The starting design is a 117-residue nanobody that sits against helices and adjoining loops of a bacterial TusA family sulfurtransferase.

Starting design: EVQLVESGGGLVQPGGSLRLSCVGSGRSFSSYSTGWYRQAPGQEPEFLARIYPSGETYYADSVKGRFTISRDLAKSTVYLQMDYLKPEDTAVYYCNAFNFGTVEDAWGQGTQVTVSS

Target: MSAPDRPGVTRRLDTRGSYCPRPVIDTDKAMRELAAGEVLEVLADDIGVKLDLPAWCRAHRQRLLAVEEEGRLIRVLIMKVGDSP

Modelled complex:
Amino acid sequence: MSAPDRPGVTRRLDTRGSYCPRPVIDTDKAMRELAAGEVLEVLADDIGVKLDLPAWCRAHRQRLLAVEEEGRLIRVLIMKVGDSP
Amino acid sequence: EVQLVESGGGLVQPGGSLRLSCVGSGRSFSSYSTGWYRQAPGQEPEFLARIYPSGETYYADSVKGRFTISRDLAKSTVYLQMDYLKPEDTAVYYCNAFNFGTVEDAWGQGTQVTVSS
Repeated sequence: MSAPDRPGVTRRLDTRGSYCPRPVIDTDKAMRELAAGEVLEVLADDIGVKLDLPAWCRAHRQRLLAVEEEGRLIRVLIMKVGDSP
Repeated sequence: EVQLVESGGGLVQPGGSLRLSCVGSGRSFSSYSTGWYRQAPGQEPEFLARIYPSGETYYADSVKGRFTISRDLAKSTVYLQMDYLKPEDTAVYYCNAFNFGTVEDAWGQGTQVTVSS
């Protein structure tokens, strides 16, 4: 079952079926491709992502908008911050 | 670069305990999060626990209350204390280190845990 689209999302990255560190590596790559103000939705089913992506956001000073769970699905929303250093 | 070596695996009876060690080498081990995964034959890898650079910990529901992750930064070691072991805990246990800033990881070679009567 596909997760429903969320309004305001610029890009969706589906990492279901993978585990640490792949979801974080792929998030890092996708975020580099976004412009300031754009929002990445990350879909995951590795439970560790609930702490991994917030940790990545802190390390890269990106804005974590939401971490949501629905069954096995974990949905993380991250906004690209335009002032990158 | 970080290199990891797991140890502490072995054969234990149901209800028993083991403590696994993950010893890291290399600079800045304290900057890495360290997690434990396990994999039984024919199954996908399963996340167990992770300790973050802040000291915050997180556990999979399947092991919460039975497993405890901890660290000794002076020894560059992360531990997994496993209590009340069951036959379904039989697997190869792997540690993983990950630096969220540099997006670098390392995995150990694994240590076998076998729980049987």

Numbering is sequential along each chain. The binder's framework meets target Tyr19, Cys20 and Ile47, its CDR2 loop lies along target Ile47 to Asp52, and its CDR3 loop reaches from target Pro21 across to His60. All structures and binding changes here are computed predictions, unconfirmed by measurement. Each candidate modifies the baseline, the best design so far.

## Candidate 1

Problem: Binder Ser33 has no steady contact, Tyr58 touches target Ile47 and Leu51 and hydrogen-bonds to Lys50, and Phe98 meets target Pro21 and Val24. What do S33A, Y58L and F98L do?

Solution: They are predicted to strengthen binding greatly and enter the baseline. Leu58 lies against target Ile47, Gly48 and Leu51, and Leu98 against target Cys20 and Val24. Leucines may fit these nonpolar patches better than rings, though no replacement is isolated.

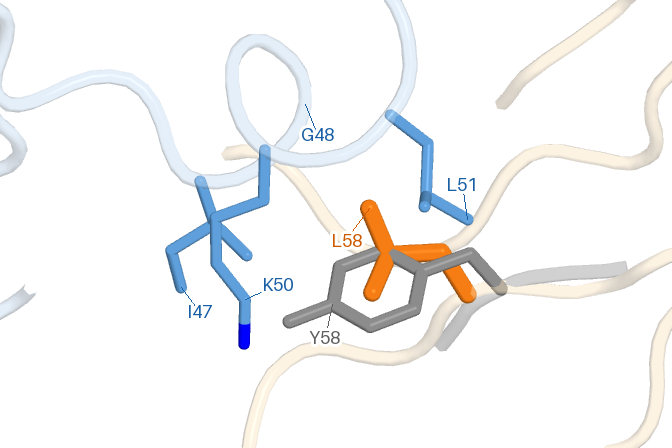
Y58L beside target Ile47, Gly48, Lys50 and Leu51, with the old side chain gray, the new orange and target residues blue. Throughout, dashed lines are the polar contacts of just the one model drawn; the text goes by what most predictions agree on, which may be fewer bonds.

## Candidate 2

Problem: Binder Glu56 touches target Leu51, and Gly101 hydrogen-bonds through its backbone to target His60. What follows from E56T and G101R?

Solution: This better predicted binder becomes the baseline. Thr56 only grazes target Leu51, while Arg101 keeps the backbone bond, touches target Ala59 and bonds to its backbone. Removing charge beside a leucine may help, as may the added contact.

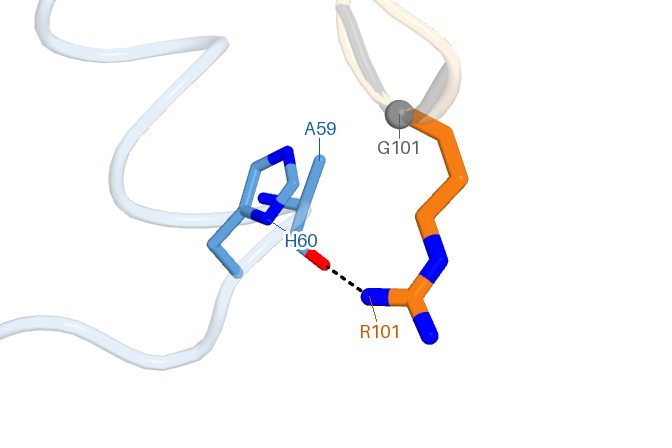
G101R beside target Ala59 and His60.

## Candidate 3

Problem: Binder Tyr52 rests on target Leu51 and Asp52, hydrogen-bonding to Asp52 and the Gly48 backbone. How does Y52H fare?

Solution: It is predicted to destabilize the complex greatly. Histidine retains the Leu51 contact and Asp52 bond but loses the Gly48 bond, probably because it is shorter.

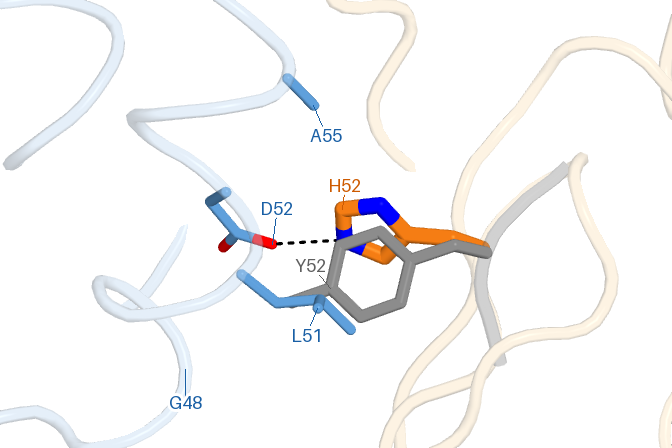
Y52H beside target Gly48, Leu51 and Asp52.

## Candidate 4

Problem: With binder Tyr52 again spanning target Gly48, Leu51 and Asp52, what does Y52L do?

Solution: Binding is predicted to weaken. Leucine keeps only the Leu51 contact, and its side chain's inability to hydrogen-bond likely matters. The contacts do not explain why histidine fares worse.

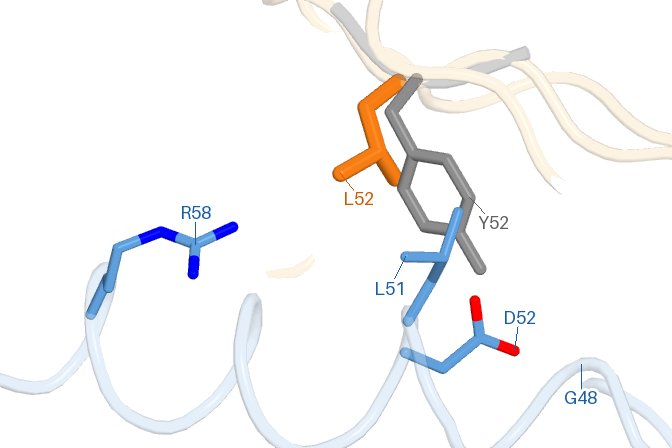
Y52L beside target Gly48, Leu51 and Asp52.

## Candidate 5

Problem: Binder Arg50 touches target Cys20 and forms a salt bridge with Asp52; Leu58 covers target Ile47, Gly48 and Leu51; Val103 meets target Val24, Ile25 and Asp28. What about R50T, L58I and V103W?

Solution: The result is a much poorer predicted binder, with no reliable placement on the target. Losing the salt bridge or crowding in tryptophan could be responsible.

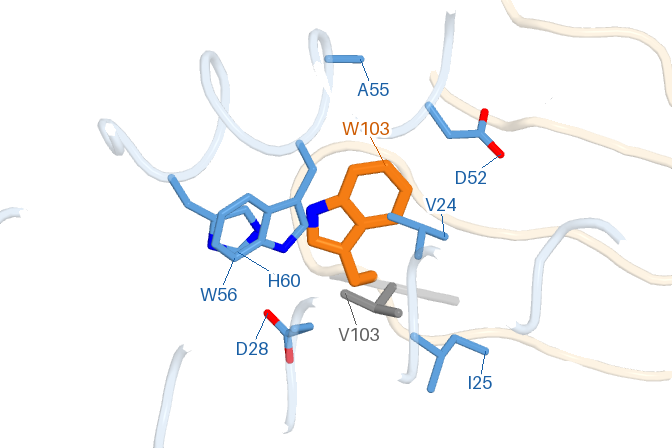
V103W near target Val24, Ile25, Asp28 and Trp56.

## Candidate 6

Problem: Binder Val103 touches target Val24, Ile25 and Asp28. How does V103L compare?

Solution: It is predicted to stabilize the complex and joins the baseline. Leu103 contacts target Ile25 and Asp28, while binder Leu98 gains target Pro21. The longer side chain may let CDR3 settle more snugly.

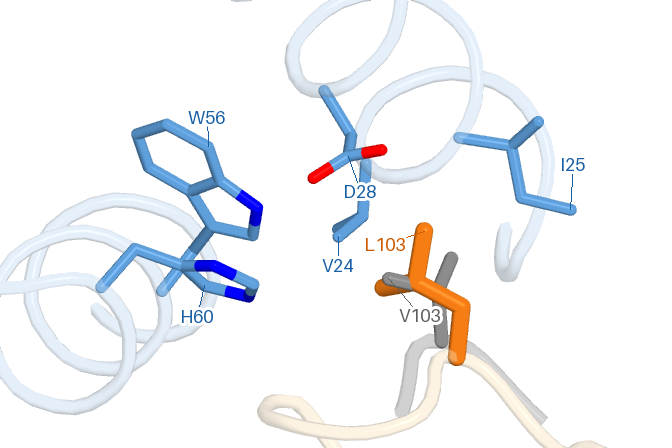
V103L beside target Val24, Ile25 and Asp28.

## Candidate 7

Problem: Binder Arg101 now makes only its backbone bond to target His60. What does R101G change?

Solution: Predicted binding is about the same, and Arg101 stays. Glycine makes the same bond, suggesting that the arginine side chain contributes little here.

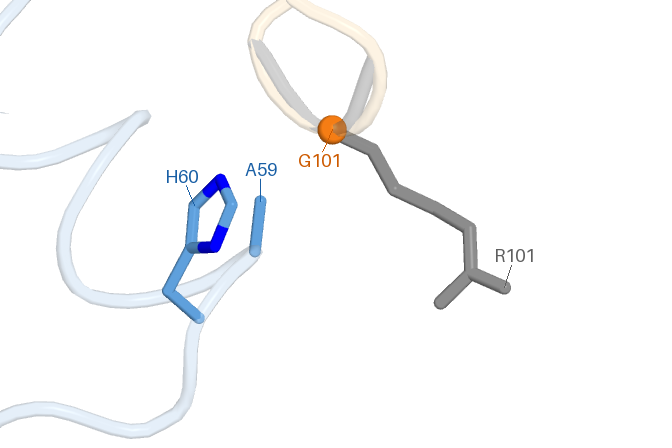
R101G beside target Ala59 and His60.

## Candidate 8

Problem: Binder Tyr52 bonds to target Gly48 and Asp52, and Arg101 to target His60. What happens with Y52K and R101N?

Solution: The pair is predicted to weaken binding. Lys52 touches only target Leu51, forming no salt bridge with Asp52, and Asn101 merely brushes target Ala59 and His60. Lost hydrogen bonds at either site may be the cause.

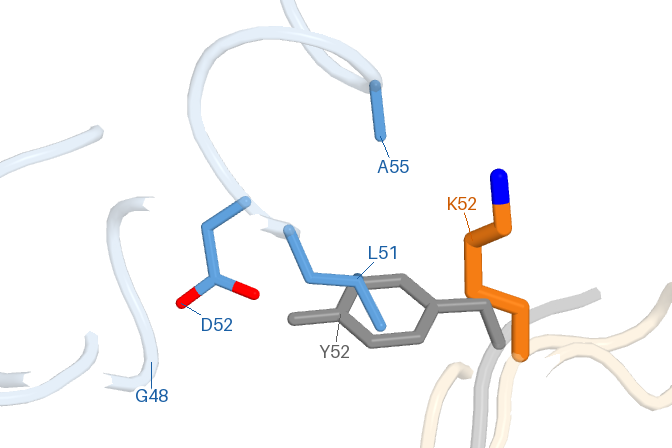
Y52K beside target Gly48, Leu51 and Asp52.

## Candidate 9

Problem: Binder Asp105 lies against target Pro21. What is the effect of D105V?

Solution: It gives a poorer predicted binder. Valine still touches Pro21, but binder Leu98 loses that contact and Tyr37 loses target Asp46. Aspartate may help position the surrounding interface.

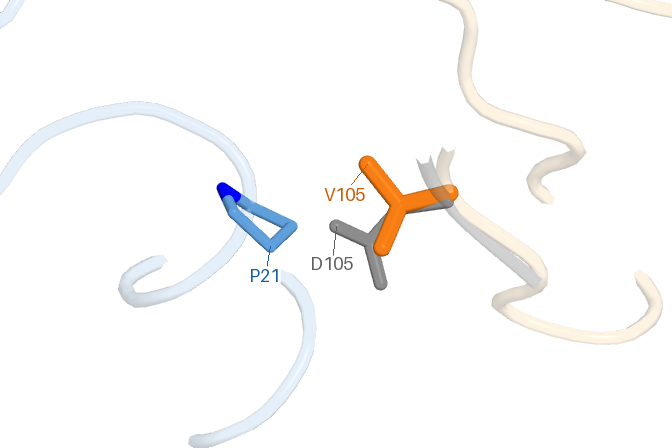
D105V beside target Pro21.

## Candidate 10

Problem: Binder Phe100 nestles among target Val24, Asp52, Ala55 and Trp56, and Leu103 meets target Ile25 and Asp28. How do F100W and L103I fare?

Solution: They are predicted to destabilize the complex greatly. Both positions keep their partners, but contacts shift elsewhere, with binder Tyr37 losing target Asp46 and Leu98 losing target Cys20. Extra bulk or altered branching may displace the binder.

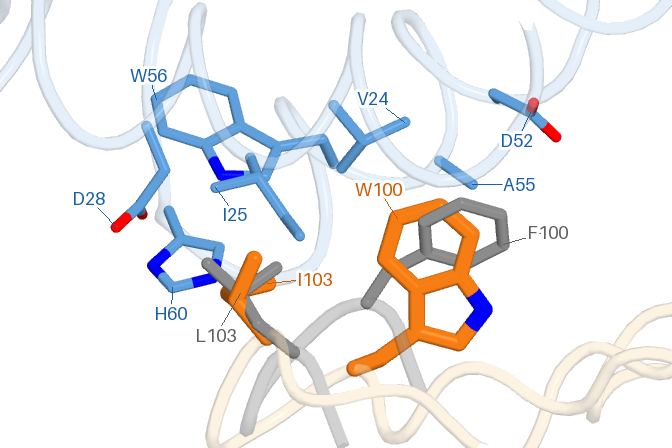
F100W and L103I near target Val24, Ile25, Asp28 and Trp56.

## Candidate 11

Problem: Binder Arg50 pairs with target Asp52, Arg101 bonds to target His60, and Asp105 touches target Pro21. What do R50T, R101Y and D105V do?

Solution: Binding is predicted to weaken sharply. Thr50 has no steady contact, Tyr101 trades the His60 bond for contact with target Ala59, and Val105 stays on Pro21. The lost salt bridge plausibly adds to the cost of D105V.

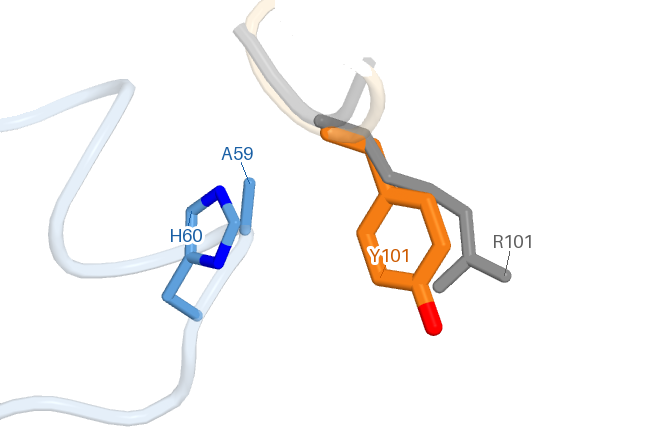
R101Y beside target Ala59 and His60.

## Candidate 12

Problem: Binder Thr57 just grazes target Leu51. What follows from T57R?

Solution: Predicted binding is essentially unchanged, so the baseline stands. Arg57 finds no steady partner, suggesting a peripheral position.

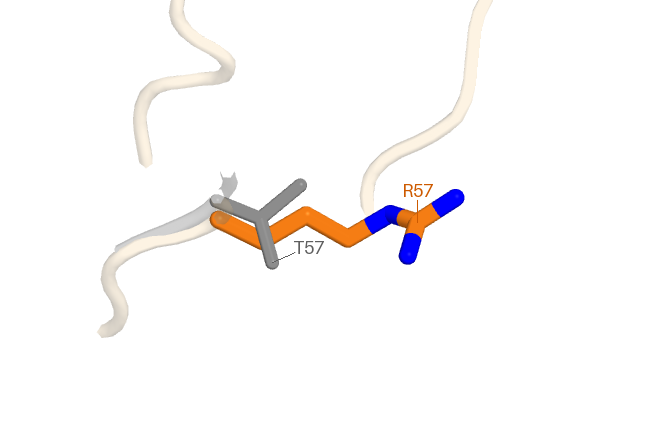
T57R, with no target residue close enough to draw.

## Candidate 13

Problem: Binder Ser28, Thr34 and Asn99 lack steady target contacts. What about S28G, T34V and N99D?

Solution: The candidate is a comparable predicted binder and is not adopted. The new residues also lack steady contacts, which probably explains the tolerance.

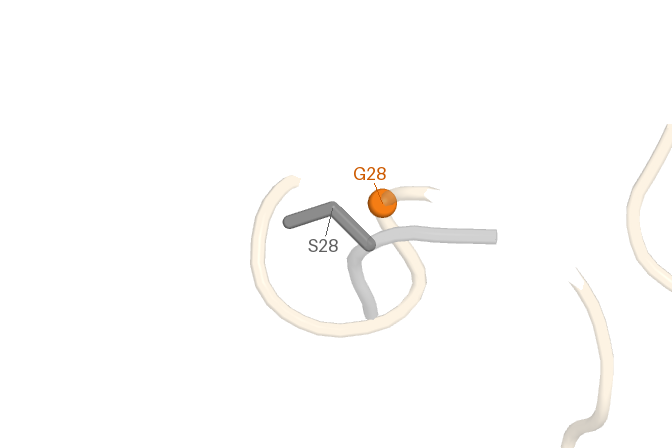
S28G, with no target residue close enough to draw.

## Candidate 14

Problem: Binder Leu103 rests on target Ile25 and Asp28. How does L103F compare?

Solution: It is predicted to weaken binding. The ring additionally reaches target Val24, Trp56 and His60, but binder Arg101 loses its His60 bond. The bulk may disturb the loop more than the added packing repays.

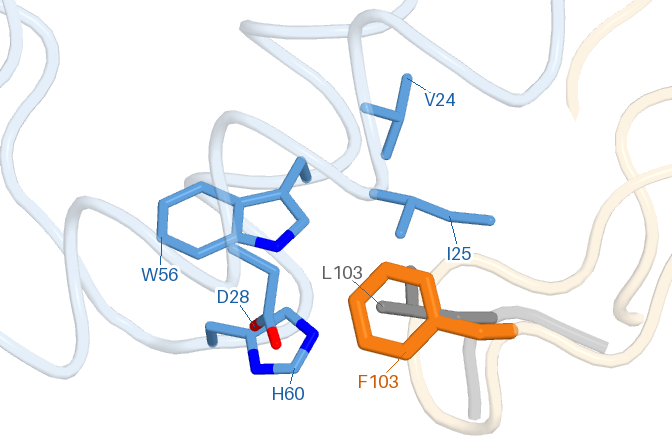
L103F among target Val24, Ile25, Asp28, Trp56 and His60.

## Candidate 15

Problem: Binder Phe100 sits against target Val24, Asp52, Ala55 and Trp56, Leu103 against target Ile25 and Asp28, and Asp105 against target Pro21. What happens with F100L, L103E and D105K?

Solution: A far poorer predicted binder results, and its position on the target is uncertain. Lost aromatic packing, or repulsion between Glu103 and target Asp28, could contribute.

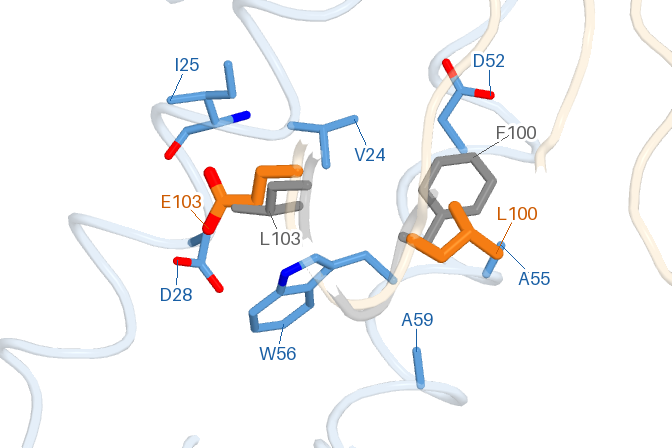
F100L and L103E, overlaid on the baseline's pose, near target Val24, Ile25, Asp28 and Trp56.

## Candidate 16

Problem: Binder Arg101 bonds through its backbone to target His60. What does R101T do?

Solution: Predicted binding holds about level, and Arg101 remains. Threonine preserves the bond, again suggesting that the backbone is what counts.

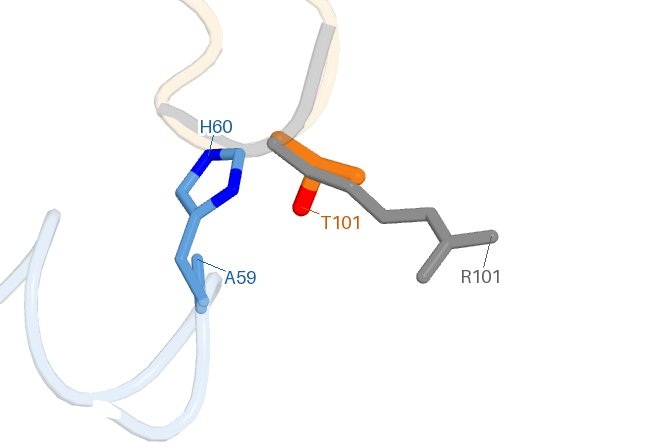
R101T beside target Ala59 and His60.

## Candidate 17

Problem: Binder Leu58 covers target Ile47, Gly48 and Leu51, Arg101 bonds to target His60, and Asp105 touches target Pro21. How do L58M, R101Q and D105I fare?

Solution: They are predicted to destabilize the complex greatly. Those contacts persist, Met58 adds target Lys50 and Gln101 adds target Ala59, but binder Tyr37 loses target Asp46 and Leu98 loses target Cys20. The resemblance to D105V makes Ile105 a suspect, though it is not isolated.

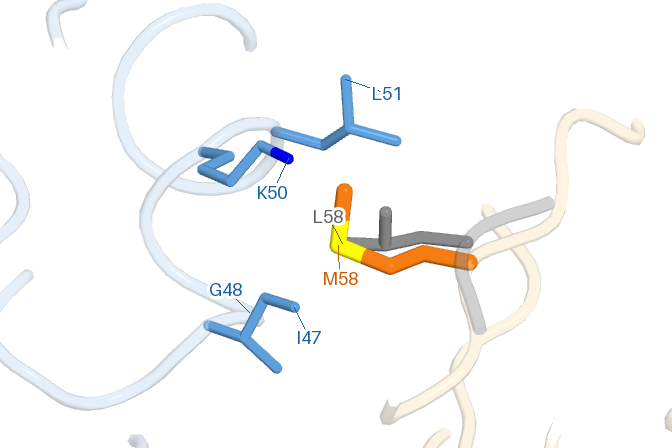
L58M beside target Ile47, Gly48, Lys50 and Leu51.

## What the target wants

Candidate 6 is the best overall, a far better predicted binder than the start. It carries S33A, E56T, Y58L, F98L, G101R and V103L.

Final design: EVQLVESGGGLVQPGGSLRLSCVGSGRSFSSYATGWYRQAPGQEPEFLARIYPSGTTLYADSVKGRFTISRDLAKSTVYLQMDYLKPEDTAVYYCNALNFRTLEDAWGQGTQVTVSS

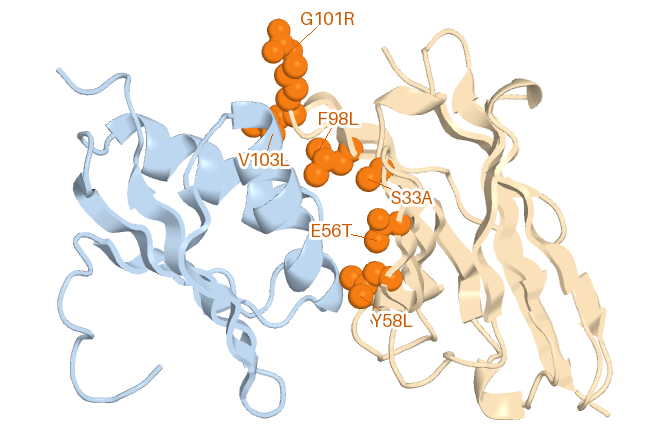
The final complex, target pale blue and binder pale orange, with changed side chains as orange spheres.

The predictions favor polar anchors around target Asp52: a tyrosine at binder position 52, long enough to bond to target Gly48 too, and probably the Arg50 salt bridge. Around these they favor closely fitting nonpolar side chains, with leucines at binder positions 58, 98 and 103 and phenylalanine at 100, although only 103 is varied alone. Binder Asp105 is best kept, and framework Tyr37, Pro45, Phe47 and Trp107 complete the interface. Binder position 101 tolerates glycine or threonine, which preserve its backbone bond to target His60.

In the binder, the predictions argue against histidine or leucine at 52, aromatic bulk at 103 and branched nonpolar residues at 105. Extra contacts at one position need not improve predicted binding when hydrogen bonds are lost elsewhere.